# Interface mutations in an antibody Fv against CyaY

The target was the iron-sulfur cluster assembly protein CyaY from Cupriavidus necator.

Target sequence: MPPLSESEFLALATQELDRIEATVEAAADAADADIEISRTGNVMELEFENGTKIIINSQAPMQELWVAARAGGFHFRRDGERWIDTRNGGELYAALSGYVSEQAGAALTLG

Starting Fv, with heavy (HC) and light (LC) chains each numbered sequentially: VH: QVQLQESGPGLVKPSQTLSLTCSFSGFELDPSPKAFGWIRQPSGKGLEWLAYIDKDDDANYNPSLKSRLTISKDTSKNQVSLKITSVTAADTAVYFCARLRRGSFRYWGQGTLVTVSS VL: DIQMTQSTSSLSASVGDRVTITCRASQRIDRHLAWYQQKPGKAVKLLIYYANYQRSGVPSRFSGSGSGTDYTLTISSLQQEDFATYFCQQGYSDPLTFGQGTKLEIK

Here is the predicted structure of the unmutated complex.
């Protein structure tokens, strides 16, 4: 498949950040978990009650979404319509469910 | 599941202090403190926000009523309380407590009617 | 203080109709807008928050839209149980304020 242009990648990444935000809000509401979500440009920050954060941003040169969580730094690349961890092959929303649940102190299912 | 229930006196005489209690269940407060608010509705009228106490236990009040309001939280009893001093007939309303998160009231109690009358 | 105005206080509709309820803020509220449903004898329910995020468990026929000062609640196919009073509320700045309500009645 041809590589994406920078503008095509940024459009897809922005769309995915929008979906992550909506999904985190819905899961937090269902679990009554306090998660503060903020965005500046291509960077999203989730702040948890315990003071820890998750940072999610796009990296256009790599065509990746990067996630910095308490569990570590993770990189996701688009594979079809999904985003897949470049190291372990895990799917983005399954992985985010784990990262978010750990830092929220409650079980949250994203996706 | 998250539940909130108001408890109040039903009838209060003018000039007295109205005391309301909200009991809540269905979530863990330690280590995850939560914010709660009070809203009232006079018969046939709209909703008026009175106060909220945030997750850091800081109280925030409607400026039009601030001098008469006190909100407090007792985590050992899973309760939030509101006091309104020097009540008049204008304070007759249904009083609701609600769980506040990111500027919206996510769960509401059923409401308790308080009538101010001699 | 931010005033919230619902221009229609009462609205008549039939089951199956598409209904829109509008809410205007006196200044920009950056999508910090919630919609509530109130029925007599029942707890108030949050339907929509942050302008267009549907609350978990709310039927999909309820949707929100808008930005800046102008916001709408849409019920795509009205059901018997949707006859109620609907309030908007801004969560942008204290004091938190509500619209005066729109009563949706059976035609």

All structures and changes in binding described here were predicted, and none was measured.

## 1. LC Tyr53Arg

LC Tyr53Arg, in CDR-L2, weakened predicted binding relative to the starting design and was not kept. The tyrosine had rested against target Ala22 and Glu25, whereas the arginine candidate could not be placed reliably. A charge complementary to Glu25 was apparently no substitute for the ring's packing.

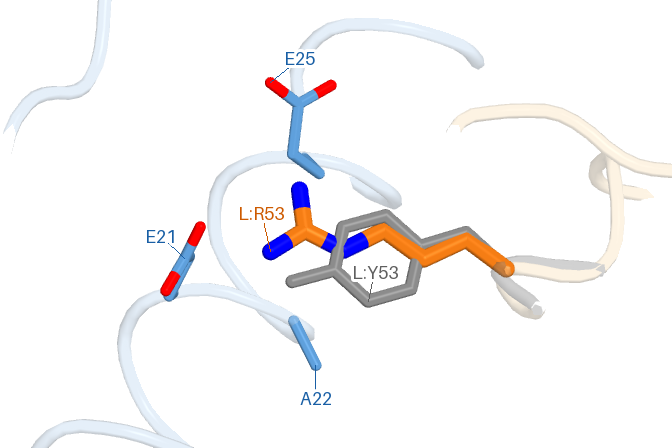
LC Tyr53Arg overlaid on the earlier pose, with the old side chain gray, the new one orange and target Glu21, Ala22 and Glu25 blue. Throughout, dashed lines are the polar contacts of just the one model drawn; the text goes by what most predictions agree on, which may be fewer bonds.

## 2. HC Arg102Ser

Predicted binding was reduced by HC Arg102Ser in CDR-H3, and the starting design was retained. Arginine had packed against target Glu25, formed a salt bridge with it and hydrogen-bonded to the target Ile37 backbone. No dependable pose emerged with serine, which is probably too short for this role and lacks the charge.

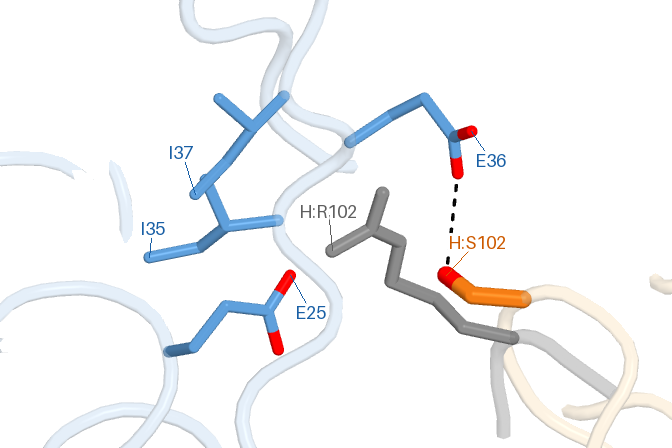
HC Arg102Ser with target Glu25, Ile35, Glu36 and Ile37.

## 3. LC Tyr53Glu

LC Tyr53Glu was predicted to be harmful and was discarded. Its binding geometry was uncertain, although repulsion from target Glu25 is plausible. Since either charge fared worse here, the simpler inference is that tyrosine's packing against target Ala22 and Glu25 mattered.

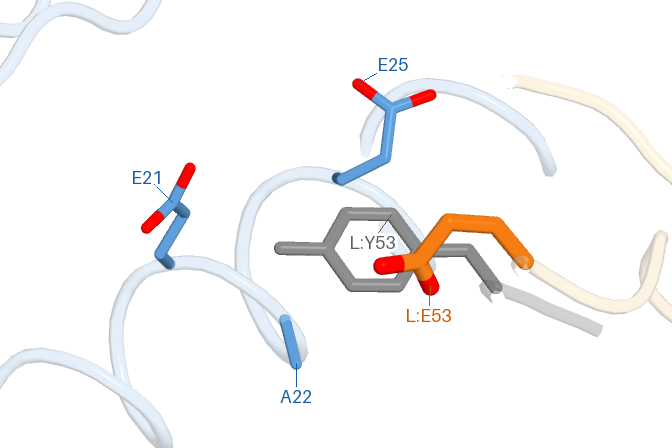
LC Tyr53Glu with target Glu21, Ala22 and Glu25.

## 4. HC Arg102Lys + HC Arg106His

With HC Arg102Lys + HC Arg106His, both in CDR-H3, the modelled interface improved, giving a new best design so far. Lysine preserved the packing and salt bridge with target Glu25, while the backbone hydrogen bond moved from target Ile37 to Ile35. Histidine replaced a salt bridge to target Asp29 with a hydrogen bond.

Target Asp29 also gained a salt bridge from HC Arg101 and a backbone hydrogen bond from LC Ser56, and the LC Tyr49 hydrogen bond shifted from the backbone of target Glu25 to its side chain. HC Arg101 lost its bond to target Ile35, and LC Tyr53 its contact with target Ala22. This candidate alone could not apportion credit between the mutations.

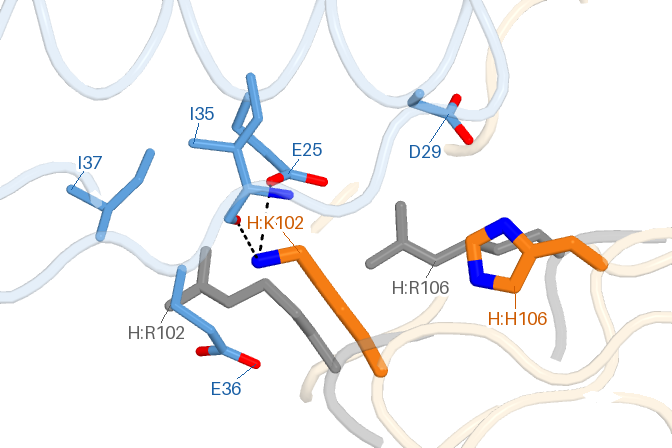
HC Arg102Lys + HC Arg106His with target Glu25, Asp29, Ile35, Glu36 and Ile37.

## 5. HC Ser32Phe

HC Ser32Phe, in CDR-H1, strengthened predicted binding and was carried forward. Serine had hydrogen-bonded to Glu49 in a target loop, whereas phenylalanine lay against target Glu49 and Asn50. The broader packing surface seemingly outweighed the loss of that bond and of the salt bridge between HC Arg101 and target Asp29.

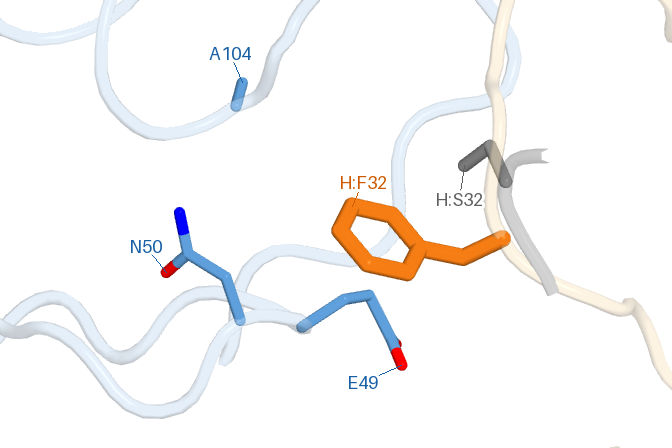
HC Ser32Phe with target Glu49, Asn50 and Ala104.

## 6. HC Arg101His + LC Ser56Asp

With HC Arg101His + LC Ser56Asp, in CDR-H3 and CDR-L2, the modelled interface deteriorated sharply, and the pair was dropped. Arginine had formed salt bridges with target Glu25 and Asp34 and a hydrogen bond to the Ala33 backbone. Serine had touched target Ala30 and made a backbone hydrogen bond to Asp29.

The candidate had no reliable pose. Removing a positive charge and adding a negative one probably suited this acidic surface poorly, although neither mutation was tested alone.

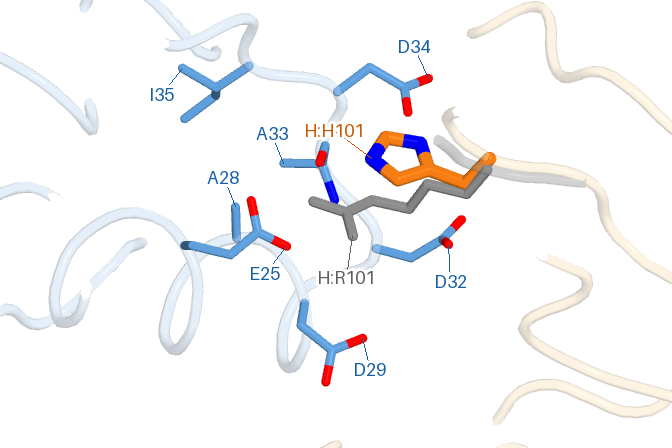
HC Arg101His overlaid on the earlier pose, with target Glu25, Ala28, Asp29, Asp32, Ala33, Asp34 and Ile35.

## 7. HC Asp30His

Predicted binding was essentially unchanged by HC Asp30His in CDR-H1, and the best design so far kept its aspartate. Neither residue made a persistent contact with the target, which may explain why removing this negative charge mattered little.

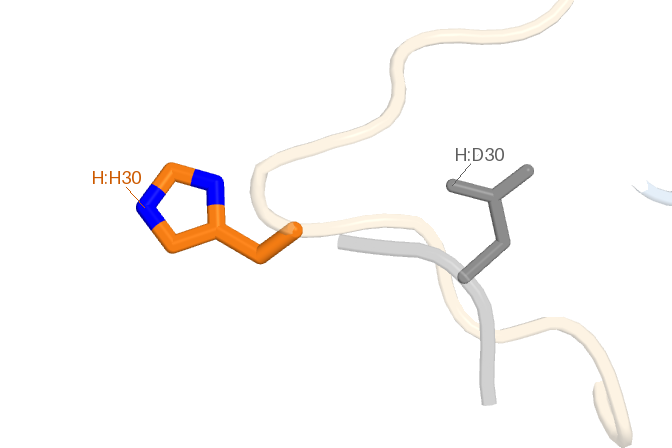
HC Asp30His, with the earlier binder overlaid on the new pose and no target residue near enough to draw.

## 8. HC His106Tyr

HC His106Tyr, in CDR-H3, made predicted binding much weaker and was rejected. Histidine had hydrogen-bonded to target Asp29, but the tyrosine candidate could not be positioned with confidence. Although tyrosine can also donate a hydrogen bond, its larger, rigid ring may not have fitted beside the target helix.

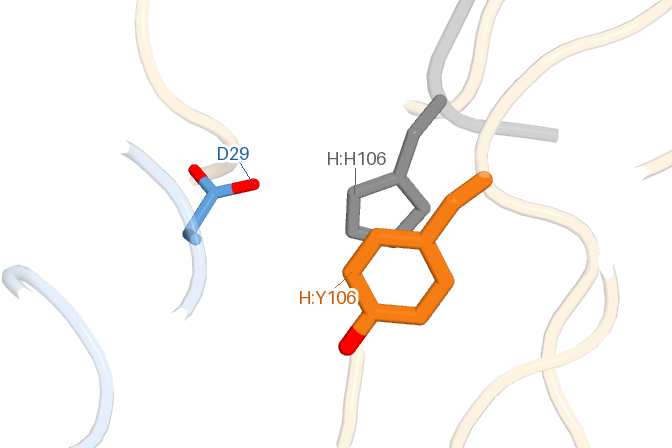
HC His106Tyr with target Asp29.

## 9. HC Phe32Pro

The CDR-H1 mutation HC Phe32Pro reduced predicted binding, so phenylalanine stayed. Proline still touched target Glu49 but not Asn50. Target Asp32 lost its packing with HC Phe27, along with its salt bridge and backbone hydrogen bond to HC Lys34. New salt bridges from HC Lys55 to target Asp34 and from HC Arg101 to target Asp29 did not compensate. Proline's constrained backbone may have reshaped the binder loop.

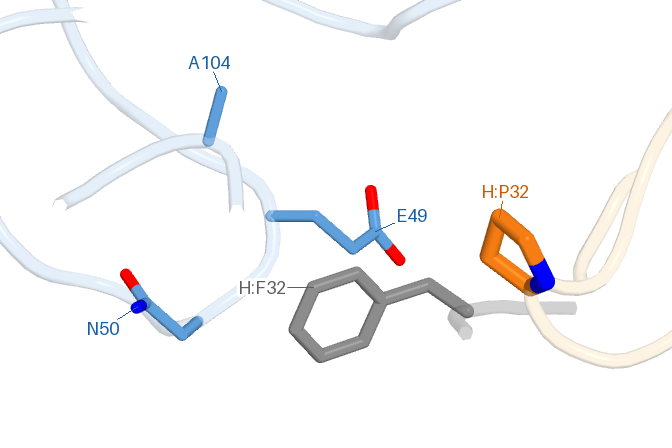
HC Phe32Pro with target Glu49, Asn50 and Ala104.

## 10. LC Tyr49Arg + LC Tyr53Lys

LC Tyr49Arg + LC Tyr53Lys, in the framework and CDR-L2 respectively, was predicted to be very harmful and was not adopted. Both tyrosines had lain against target Glu25, and LC Tyr49 had also hydrogen-bonded to it and contacted target Asp29. The new contacts were unresolved and the individual effects inseparable, but the result again suggested that aromatic packing served better here than extra positive charge.

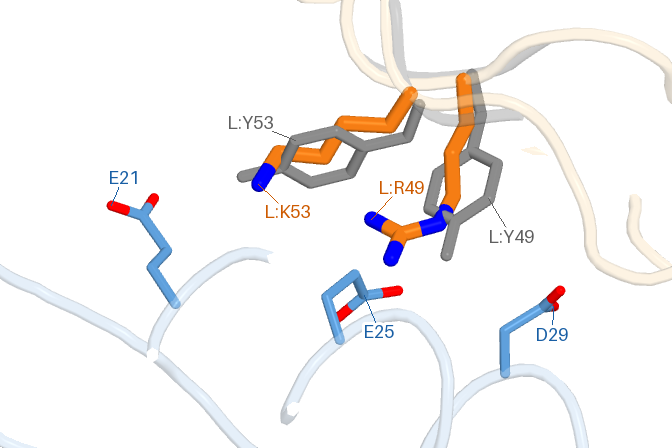
LC Tyr49Arg + LC Tyr53Lys overlaid on the earlier pose, with target Glu21, Glu25 and Asp29.

## 11. HC Lys55Trp

Predicted binding was weaker with HC Lys55Trp in CDR-H2, and lysine was retained. It had packed against target Glu49 and formed a salt bridge with it, whereas tryptophan found no lasting contact. The loss of this charge pair was the likely cost.

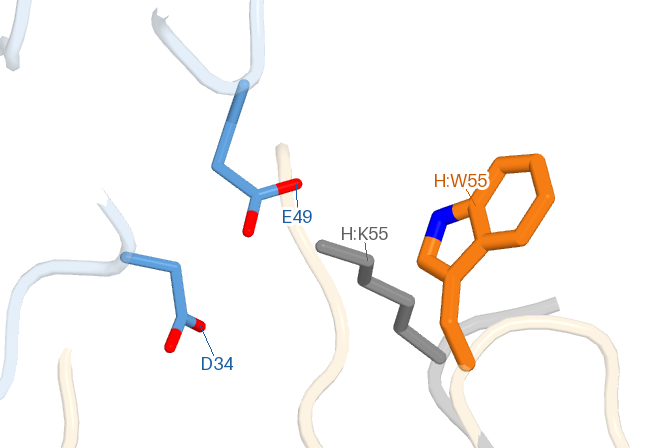
HC Lys55Trp with target Asp34 and Glu49.

## 12. HC Lys102Val

HC Lys102Val, in CDR-H3, greatly reduced predicted binding and was set aside. Lysine had paired with target Glu25 and reached the Ile35 backbone, while valine yielded no trustworthy pose. Together with the earlier serine candidate, this suggested a need for a long, positively charged side chain.

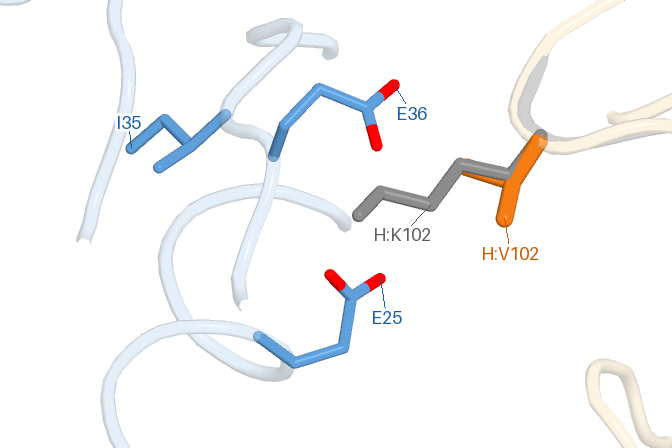
HC Lys102Val overlaid on the earlier pose, with target Glu25, Ile35 and Glu36.

## 13. HC His106Arg

On reverting to the starting residue with HC His106Arg, the modelled interface deteriorated, so histidine remained. A salt bridge to target Asp29 replaced the hydrogen bond, an exchange that does not itself explain the result. The reversion did isolate one mutation from candidate 4, indicating that histidine contributed in its own right, at least in this background.

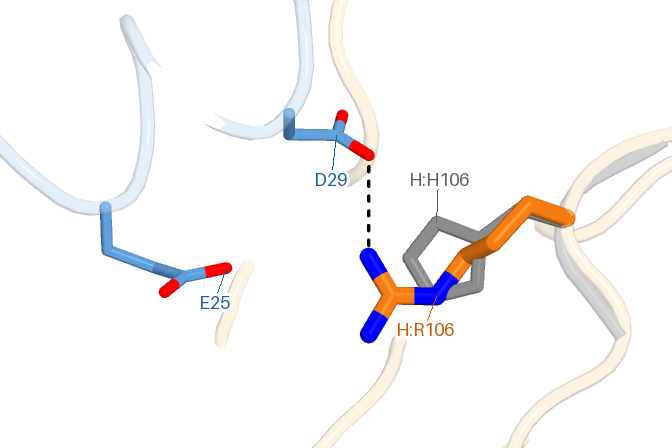
HC His106Arg with target Glu25 and Asp29.

## 14. HC Pro33Lys

HC Pro33Lys, in CDR-H1, was predicted to be helpful, and this candidate became the best design so far. Proline had made no stable target contact, whereas lysine packed against target Glu49, which HC Phe32 no longer touched. HC Leu29 also gained contact with target Gly105. No salt bridge appeared for the new lysine, so the benefit may have come from its reach, a freer backbone or longer-range attraction.

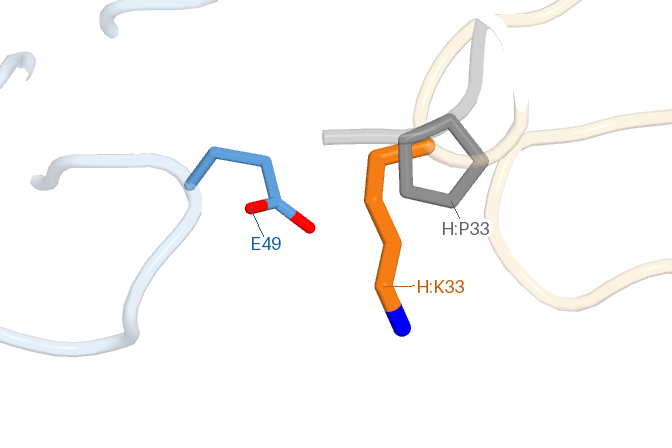
HC Pro33Lys with target Glu49.

## 15. HC Arg99Asn

Predicted binding was far weaker with HC Arg99Asn in CDR-H3, which was not kept. Arginine had rested on target Asp32 and formed salt bridges with Asp32 and Asp34, while asparagine made no sustained contact. HC Arg101 also lost its salt bridge to target Asp34, and HC Leu29 left target Gly105 and Ala106. A new hydrogen bond from LC Tyr53 to target Glu21 did not offset these losses. The arginine thus appeared to support neighbouring contacts as well as its own.

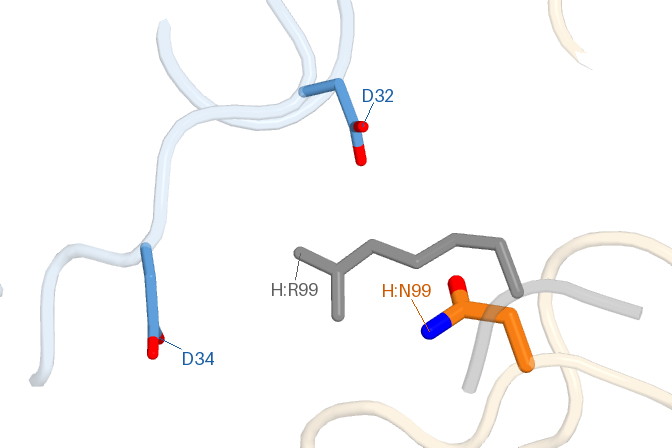
HC Arg99Asn with target Asp32 and Asp34.

## Overall best design and target preferences

Candidate 14 was best overall, carrying HC Ser32Phe + HC Pro33Lys + HC Arg102Lys + HC Arg106His. Its predicted binding was far stronger than that of the starting design, and its interface was modelled with confidence.

Final sequence: VH: QVQLQESGPGLVKPSQTLSLTCSFSGFELDPFKKAFGWIRQPSGKGLEWLAYIDKDDDANYNPSLKSRLTISKDTSKNQVSLKITSVTAADTAVYFCARLRKGSFHYWGQGTLVTVSS VL: DIQMTQSTSSLSASVGDRVTITCRASQRIDRHLAWYQQKPGKAVKLLIYYANYQRSGVPSRFSGSGSGTDYTLTISSLQQEDFATYFCQQGYSDPLTFGQGTKLEIK

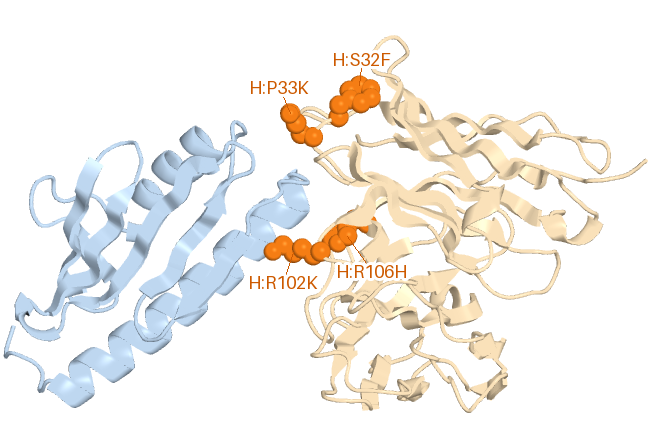
The final complex, with the target pale blue, the binder pale orange and side chains that differ from the start as orange spheres.

The predictions favored long, basic side chains placed against the target's acidic helix (Glu25, Asp29) and the following loop (Asp32, Asp34). HC Arg99, HC Arg101 and HC Lys102 formed this core, joined by HC Lys34 and LC Arg55, which were never varied. Beside the helix, histidine was preferred at HC 106, and the tyrosines at LC 49 and LC 53 supplied aromatic packing. Around target Glu49, lysines were favored at HC 33 and HC 55. Phenylalanine was preferred at HC 32, although it was not among the final design's main contacts.

The predictions disfavored short, neutral residues at HC 99 and HC 102, tyrosine or arginine at HC 106, proline at HC 32, tryptophan at HC 55, and HC His101 combined with LC Asp56. They also argued against trading the LC tyrosines for charged residues: even on this acidic surface, positive charge appeared to help only at particular positions.